# Reading an antibody interface on an anti-sigma factor antagonist

The starting design is an antibody Fv, modelled against a largely helical patch of an anti-sigma factor antagonist from Amycolatopsis. All structures here are model-generated, and effects on binding are predicted from them rather than measured.

The target: MSPLDISVTASDTDTVVTVSGEIDLAVSDSLRRSLEEELRFTPAALIADLSKVTFCDSSGFTAFVQIRAKAEEAGVPFILVTQERALLRPMSLLGLDAVFNVHPTLDSARDSLTH

The starting design: VH: QVQLQESGAELVRPGASVKLSCKASGYSITLYFTNWVKQRPGQGLEWIGNIKSKDNNLNYNQKFKDKATLTVDKSSNTAYIQLSSPTSEDSAVYYCTRIADGQDYWGQGTTLTVSA VL: DIQLTQSPALMSASPGEKVTMTCSASSSVTFLYWYQQKPRSSPKPWIYLASNLASGVPARFSGSGSGTSYSLTISSMEAEDAATYYCQQLGYDPSTFGGGTKLELK

Folding the sequences together gives this model.
């Protein structure tokens, strides 16, 4: 797998941070900083599209927990997009699925924001 | 003010099935895994299994699958572990735990003593 | 089952010394936790998700690592740090604990 790849697509309705590769200690600070930077623009919603992420360790989930807390403080909805069992099962074990807004697809995430 | 309150110490005779409880406060027990951990006197820690009732997700350490039965009662917000046919090997402190936002929380532990 | 090997099993440190103990996994693990336990007391959450200090844990403690290799470090030993430290992995069933590192005050 290639190194972690992060791209950002901003619009009036949301900012999508698209992530591909594996999230581990080597890259988690870079990911966290990217999400923090986008959050500083106070977008209407921040979406982390993890649909091409197949692995996330402690450092990666720590980053997402930190971003959710900052987004909540800023009044910005924070949404994760994934269908990967390799992410969903660990999220359940950590109790993250009870507090994170997780959608299977980007379209589903965007639909949740229109009401 | 999340709290896990475990039942009091138990003294049982061998073979007398016993059920220990773990009452959750400050959250709905059905939405999180409740884990059970065993520690015999002067020894390390063993994971017994966990249960998340919202998803009907129940997992046992194979070592304990014939010894322990994990259940949850939603109406009382309480998790249970039932130990079948206890022997002196089952004398231990039993902890319930849960993880929320990556942080773990532990009950105070229940001491089970199985008499000789 | 993923085996966690803690090293050393027993160690001593004088006040002020830097202490490092390790937890090695037989294969890569996703989530690593540390606990402190003193005699006649329950285990206390100490470090969660490899590097985050639990509430009330002194800043002299730190955790690091990923994959198969993790460590707990005390930058400057204090008397109250004498305890047994356990690591735990979760994310792969069954969840497993290390055998512990007993840290004594020299």
């Amino acid at each position: 797998m290639s190194p972690l790849d992060i791209s950002v697509t901003a619009s009036d309705t949301d900012t999508v941070v698209t992530v591909s590769g594996e999230i581990d200690l080597a890259v988690s600070d870079s990911l966290r900083r990217s999400l923090e930077e986008e959050l500083r623009f106070t977008p209407a919603a921040l979406i982390a599209d993890l649909s091409k992420v197949t692995f996330c360790d402690s450092s990666g989930f720590t980053a997402f927990v930190q971003i959710r807390a900052k987004a909540e403080e800023a009044g910005v909805p924070f949404i994760l997009v994934t269908q990967e069992r390799a992410l969903l099962r660990p999220m359940s074990l950590l109790g993250l699925d009870a507090v994170f807004n997780v959608h299977p697809t980007l379209d589903s995430a965007r639909d949740s924001l229109t009401h | 003010q999340v709290q896990l309150q475990e039942s009091g110490a138990e003294l049982v005779r061998p073979g007398a099935s016993v059920k220990l409880s773990c009452k959750a406060s400050g959250y709905s027990i059905t939405l999180y895994f409740t884990n059970w951990v065993k520690q015999r006197p002067g020894q390390g820690l063993e994971w017994i299994g966990n249960i998340k009732s919202k998803d009907n997700n129940l997992n046992y350490n194979q070592k304990f699958k014939d010894k322990a039965t994990l259940t949850v009662d939603k109406s009382s917000n309480t998790a249970y572990i039932q130990l079948s046919s206890p022997t002196s090997e089952d004398s231990a402190v039993y902890y319930c735990t849960r993880i929320a936002d990556g942080q773990d929380y532990w009950g105070q532990g229940t001491t089970l003593t199985v008499s000789a | 089952d993923i085996q966690l090997t803690q090293s050393p099993a027993l160690m001593s440190a004088s006040p002020g010394e830097k202490v490092t103990m390790t937890c090695s996994a037989s294969s890569s693990v996703t989530f690593l936790y540390w606990y402190q336990q003193k005699p006649r007391s329950s285990p206390k959450p100490w470090i969660y998700l490899a590097s985050n200090l639990a509430s009330g844990v002194p800043a002299r403690f730190s955790g690091s690592g990923s994959g198969t290799s993790y460590s707990l470090t005390i930058s400057s030993m204090e008397a109250e740090d004498a305890a047994t430290y356990y690591c735990q992995q979760l994310g792969y069933d069954p969840s497993t604990f290390g055998g512990g590192t007993k840290l004594e005050l020299k």

The prefixes H: and L: mark the antibody's heavy and light chains, each numbered sequentially, and unprefixed residues belong to the target. Both chains meet at Leu94. The heavy chain covers much of Ser92 to Ala98, while the light chain reaches Ser58, Phe61 and Pro90. Salt bridges join H:Lys52 to Asp97, H:Asp101 to Arg68 and L:Asp93 to Arg89.

Each step mutates the working design, the best so far, and is compared with it.

## 1. What does tryptophan do at L:31?

L:Phenylalanine 31, which lies against Ser58, Phe61, Pro90 and Leu94 in CDR-L1, goes to tryptophan. The modelled interface deteriorates sharply. No reliable pose emerges, perhaps because the double ring is too bulky for this enclosed spot.

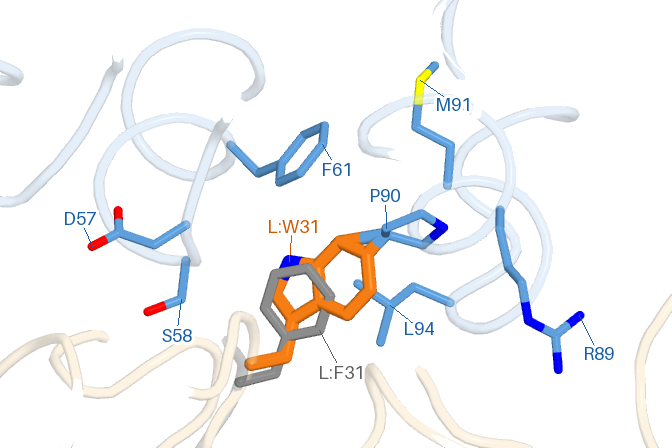
L:Phe31 to tryptophan near Phe61, Pro90 and Leu94, with the old side chain gray, the new one orange and the target blue. Each close-up shows one of several predicted models, with close polar atoms joined by dashes; the text goes by what most predictions agree on, which may be fewer bonds.

## 2. How does serine compare with tyrosine at H:32?

H:Tyrosine 32 to serine replaces a CDR-H1 ring resting on Gly95 and Ala98. The modelled interface deteriorates. Serine makes no lasting contact and is probably too short to cover these small residues.

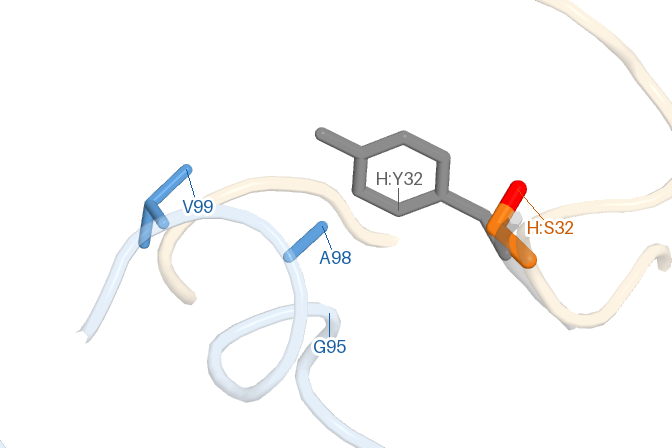
H:Tyr32 to serine beside Gly95 and Ala98.

## 3. What happens when both CDR3 loops change?

H:Aspartate 101 to asparagine comes with L:glycine 91 to serine. The aspartate pairs with Arg68 and bonds backbone to backbone with Leu94, while the glycine's backbone hydrogen-bonds to Arg89.

The modelled interface holds level, so neither is kept. Asparagine loses the salt bridge but keeps the backbone bond and meets Val65 and Leu96; serine only grazes Arg89. Around Leu94, L:Tyr33 and L:Leu90 gain contact as H:Gly102 and L:Leu49 lose it. Gains and losses may cancel.

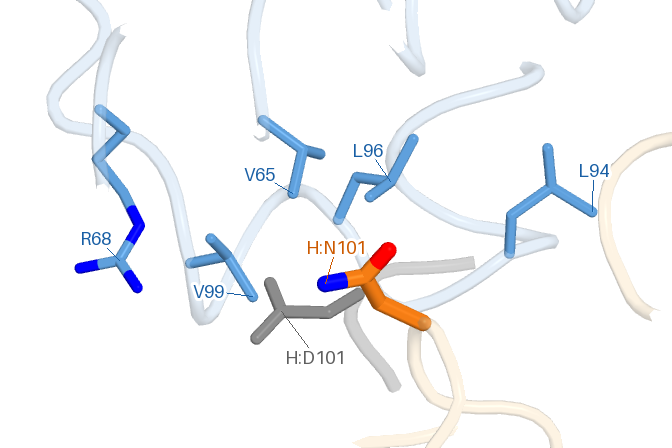
H:Asp101 to asparagine among Val65, Arg68, Leu94 and Leu96.

## 4. How do arginine at H:32 and valine at L:50 fare?

H:Tyrosine 32 to arginine replaces the ring over Gly95 and Ala98, and L:alanine 50 to valine enlarges a CDR-L2 residue with no stable contact. Little changes in the modelled interface, and the working design stays. Arginine only brushes tyrosine's partners, while valine settles against Ser58, possibly making up the difference.

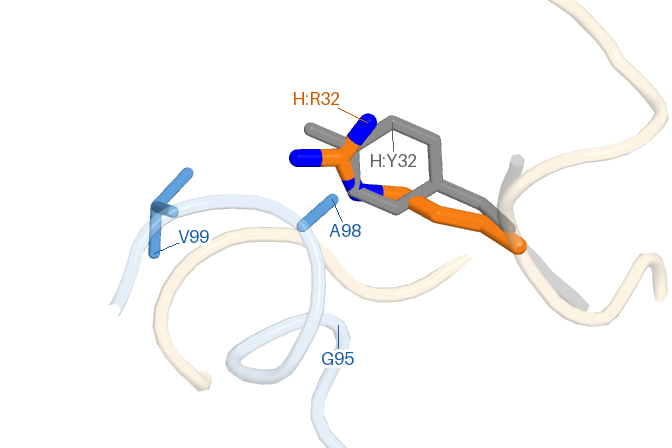
H:Tyr32 to arginine near Gly95 and Ala98.

## 5. What do two conservative heavy-chain swaps do?

H:Phenylalanine 33, on Ser92 and Leu93, goes to tyrosine, and H:isoleucine 99, on Leu94, goes to valine. Together they make the modelled interface deteriorate. Both keep their partners, but L:Gly91 loses its bond to Arg89. A small shift in seating could be responsible, arising from either mutation.

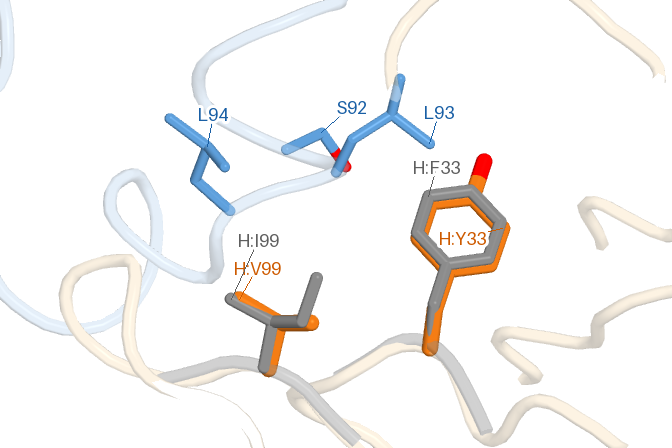
H:Phe33 to tyrosine and H:Ile99 to valine beside Ser92, Leu93 and Leu94.

## 6. What about isoleucine at H:33 with serine at H:55?

H:Phenylalanine 33 to isoleucine changes the group against Ser92 and Leu93. H:Aspartate 55 to serine removes a CDR-H2 negative charge close to the similarly charged Asp97. The modelled interface deteriorates badly. With no trustworthy pose, contacts cannot explain why, and any relief from repulsion appears insufficient.

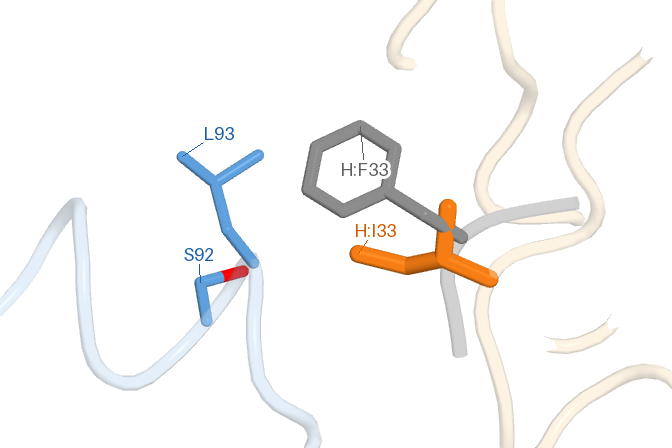
H:Phe33 to isoleucine near Ser92 and Leu93, with the variant laid onto the earlier pose.

## 7. What does a hydroxyl do at L:31?

L:Phenylalanine 31 to tyrosine adds one to the ring touching Ser58, Phe61, Pro90 and Leu94. The modelled interface improves, making this the working design.

Tyrosine retains all four partners, adds Asp57 and hydrogen-bonds to the backbone of Cys56. It likely suits a site where nonpolar surface borders an accessible loop backbone, which a hydroxyl can reach without tryptophan's width.

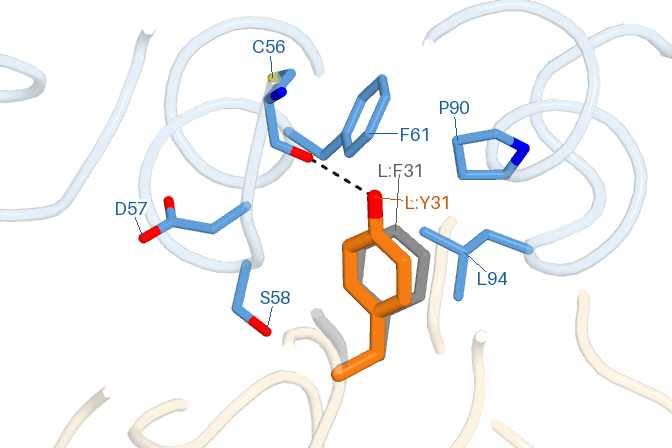
L:Phe31 to tyrosine among Cys56, Ser58, Phe61, Pro90 and Leu94.

## 8. How do larger residues fare in the CDR3 loops?

H:Glycine 102, whose backbone bonds to that of Leu94, goes to isoleucine. L:Tyrosine 92, which has no regular target contact, goes to tryptophan. A large deterioration of the modelled interface follows. The pose is too uncertain to read, so either mutation or their combination could be the cause.

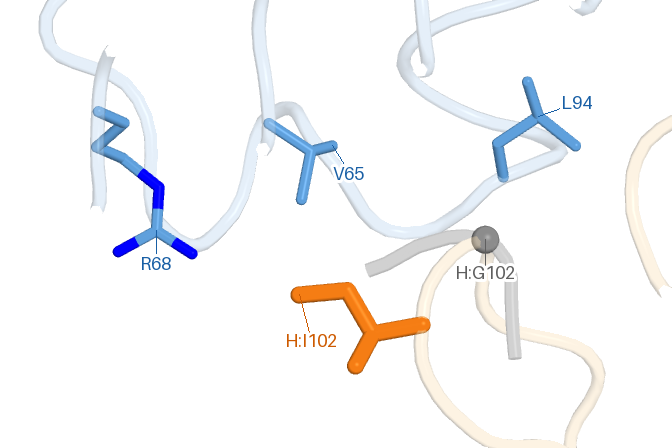
H:Gly102 to isoleucine near Val65, Arg68 and Leu94, with the variant laid onto the earlier pose.

## 9. What do asparagine at H:33 and serine at L:30 do?

H:Phenylalanine 33 to asparagine puts a polar group by Ser92 and Leu93. L:Threonine 30 to serine trims a residue that now touches Phe55 and Asp57 and bonds to Ser58 through its backbone.

The modelled interface is essentially unchanged, and neither is adopted. Serine preserves threonine's contacts. Asparagine hydrogen-bonds to the Ser92 backbone, and H:Asp55 also gains a bond to Ser92, so polar contacts may stand in for the ring.

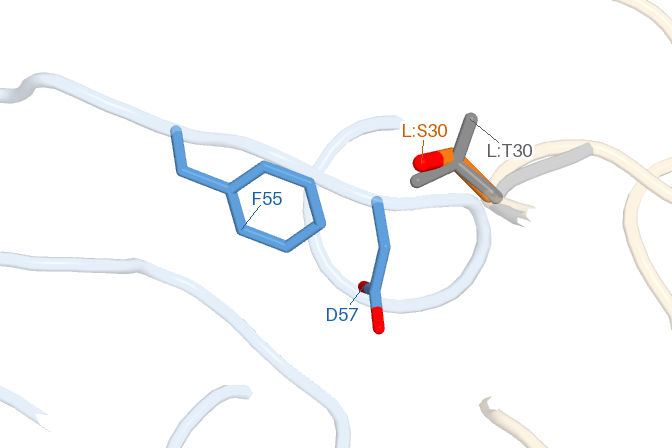
L:Thr30 to serine beside Phe55 and Asp57.

## 10. How does leucine compare with its isomer at H:99?

H:Isoleucine 99 to leucine moves the branch point of a CDR-H3 side chain lying on Leu94. The modelled interface deteriorates steeply. Leucine touches Leu93 as well as Leu94, yet the L:Gly91 bond to Arg89 disappears, as in the variant carrying valine. Isoleucine's exact shape may help seat both chains.

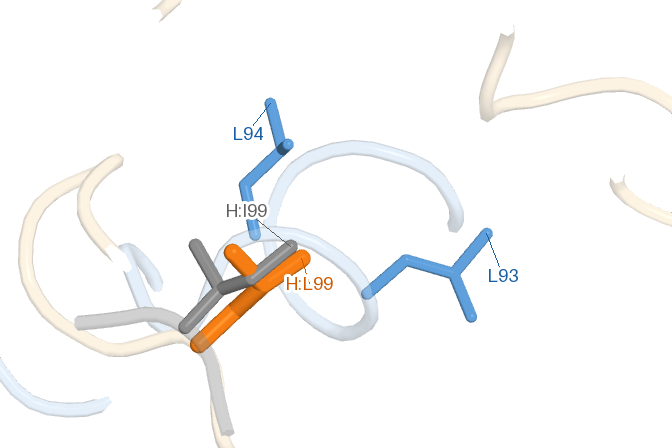
H:Ile99 to leucine beside Leu93 and Leu94.

## 11. What does a ring do at H:31?

H:Leucine 31, which just skims Asp97 and Ala98, goes to phenylalanine. This leaves the modelled interface much as it was, and leucine stays. The ring's contact is equally faint, suggesting that the position is too peripheral for extra bulk to count.

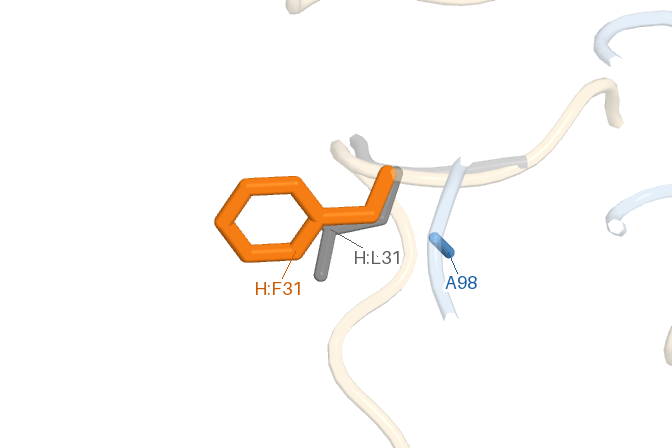
H:Leu31 to phenylalanine near Ala98.

## 12. What follows from removing the charge at H:55?

H:Aspartate 55 to leucine takes away the like charge near Asp97, this time alone. The modelled interface deteriorates severely. Leucine finds no steady partner, and the contacts do not explain the loss. Aspartate may support its own loop or help position H:Lys52.

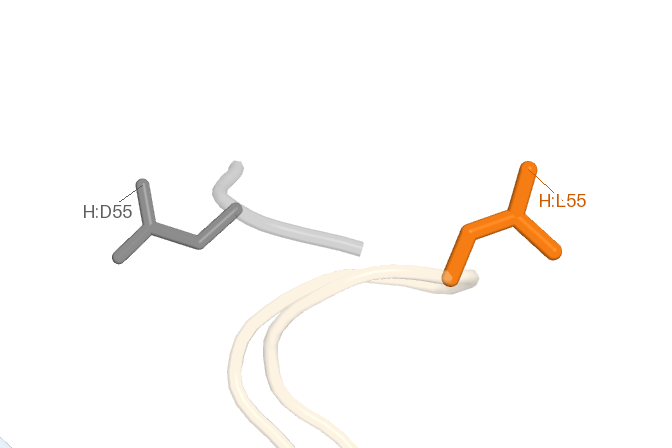
H:Asp55 to leucine, with the old binder laid onto the new pose and no target residue close enough to draw.

## 13. How does threonine fare at L:50?

L:Alanine 50, now in faint contact with Ser58, goes to threonine. The result is a much deteriorated modelled interface, with no dependable pose. Similarly sized valine was tolerated in step 4, albeit alongside another mutation, so the hydroxyl may matter more than the bulk.

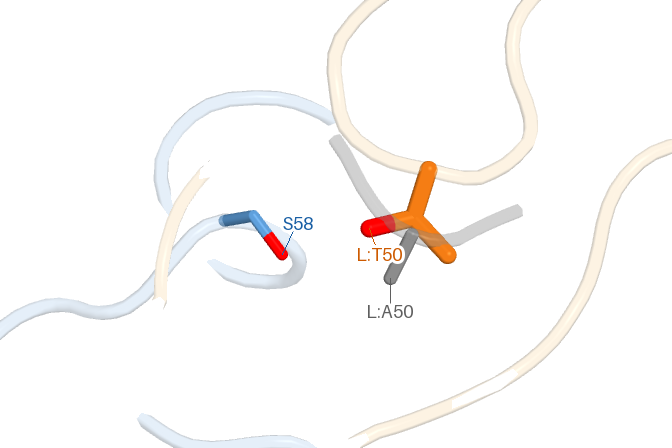
L:Ala50 to threonine beside Ser58.

## 14. What do isoleucines do at H:102 and L:31?

H:Glycine 102 to isoleucine adds a side chain where the backbone bonds to Leu94. L:Tyrosine 31 to isoleucine removes the ring that bonds to Cys56 and touches Asp57, Ser58, Phe61, Pro90 and Leu94. The modelled interface improves, and both enter the working design.

H:Ile102 keeps the backbone bond and reaches Leu96, while L:Ile31 touches only Pro90 and Leu94. H:Asp101 now meets Val99, L:Leu49 meets Phe61, and the L:Leu32 backbone bonds to Ser58. A smaller residue at L:31 may let its neighbours approach while H:Ile102 covers more nonpolar surface, but neither mutation is tested alone. Evidently the isoleucine at H:102 in step 8 can work in other company.

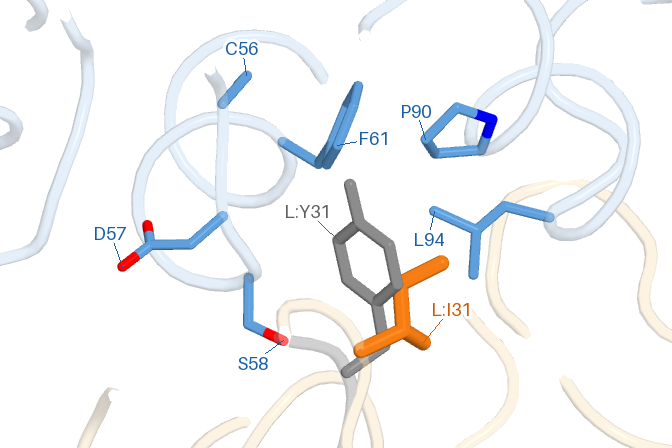
L:Tyr31 to isoleucine among Cys56, Ser58, Phe61, Pro90 and Leu94.

## 15. How does threonine at L:50 fare in this setting?

L:Alanine 50 to threonine is repeated, with alanine still only grazing Ser58. Once more the modelled interface deteriorates sharply. Threonine hydrogen-bonds to Ser58, but L:Leu32 loses its own bond there, and H:Asp101 loses both Val99 and a backbone bond to Gly95. The hydroxyl may compete for Ser58 and unsettle the wider fit.

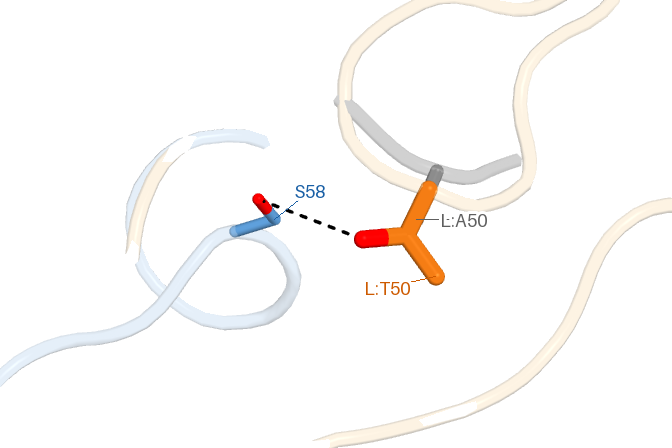
L:Ala50 to threonine next to Ser58.

## 16. What about alanine at H:33 with methionine at H:101?

H:Phenylalanine 33 to alanine removes the ring on Ser92 and Leu93. H:Aspartate 101 to methionine replaces a residue that pairs with Arg68, touches Val99 and bonds backbone to backbone with Leu94 and Gly95. The modelled interface deteriorates greatly.

Alanine loses hold of the target. Methionine meets Val65 and Leu96 but keeps only the Leu94 bond, and H:Ile102 loses its contacts. New bonds from H:Lys52 and H:Asp55 to Ser92 apparently cannot compensate. Methionine may displace H:Ile102 from Leu96, though the two mutations' effects cannot be separated.

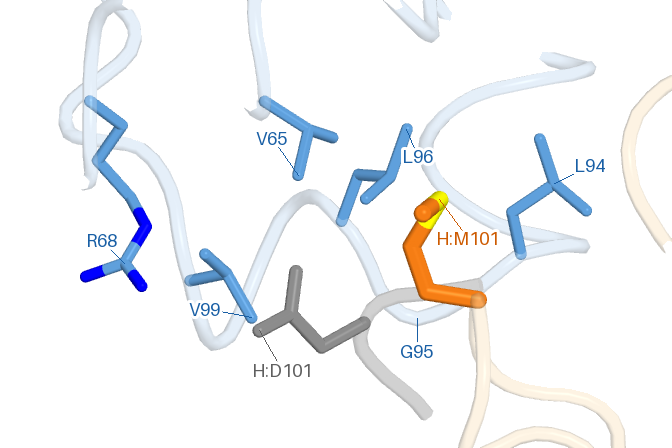
H:Asp101 to methionine among Val65, Arg68, Leu94, Leu96 and Val99.

## 17. What does a negative charge do at L:54?

L:Alanine 54 to glutamate alters a CDR-L2 position with no persistent target contact. The modelled interface stays about the same, and alanine remains. Glutamate finds no partner either, probably because it is too far away.

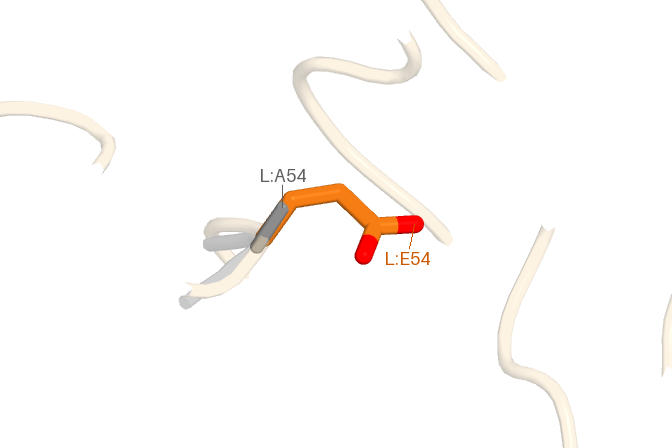
L:Ala54 to glutamate, with no target residue close enough to draw.

## What this target wants

The best design comes from step 14 and carries isoleucine at both H:102 and L:31. Its modelled interface is confidently placed and greatly improved over the start.

Its sequence: VH: QVQLQESGAELVRPGASVKLSCKASGYSITLYFTNWVKQRPGQGLEWIGNIKSKDNNLNYNQKFKDKATLTVDKSSNTAYIQLSSPTSEDSAVYYCTRIADIQDYWGQGTTLTVSA VL: DIQLTQSPALMSASPGEKVTMTCSASSSVTILYWYQQKPRSSPKPWIYLASNLASGVPARFSGSGSGTSYSLTISSMEAEDAATYYCQQLGYDPSTFGGGTKLELK

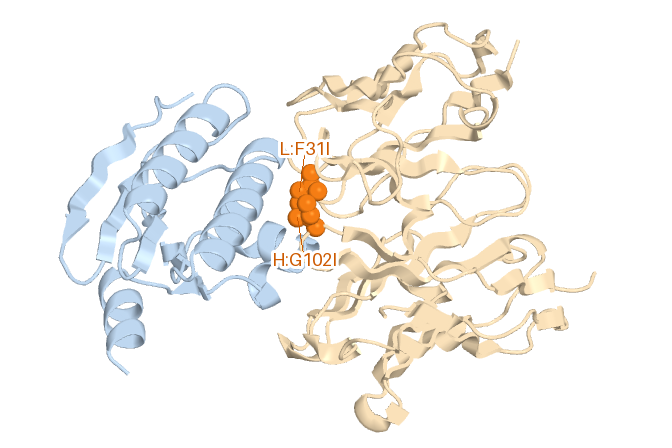
The whole final complex, with the target pale blue, the binder pale orange and side chains that differ from the start as orange spheres.

The predictions favor closely fitted nonpolar side chains around Leu94, Pro90 and Leu96. That means isoleucine at H:99 and the isoleucine pair at L:31 and H:102, supported by L:Tyr33 and L:Leu49. With glycine at H:102, tyrosine is the preferred ring at L:31.

They also favor a large side chain at H:32, where tyrosine covers Gly95 and Ala98, and aspartate at H:55 despite its like-charged neighbour. Phenylalanine at H:33 and aspartate at H:101 are the conservative choices, although asparagine is tolerated at each in paired mutations. The best model retains all three salt bridges, along with backbone bonds from CDR-H3 to Leu94 and Gly95, CDR-L1 to Ser58 and L:Gly91 to Arg89.

The predictions disfavor tryptophan at L:31, threonine at L:50, serine at H:32, and leucine at H:55 or H:99, while the changes tried at H:31 and L:54 offer little. On this surface, an added contact seems to help only when the surrounding fit survives.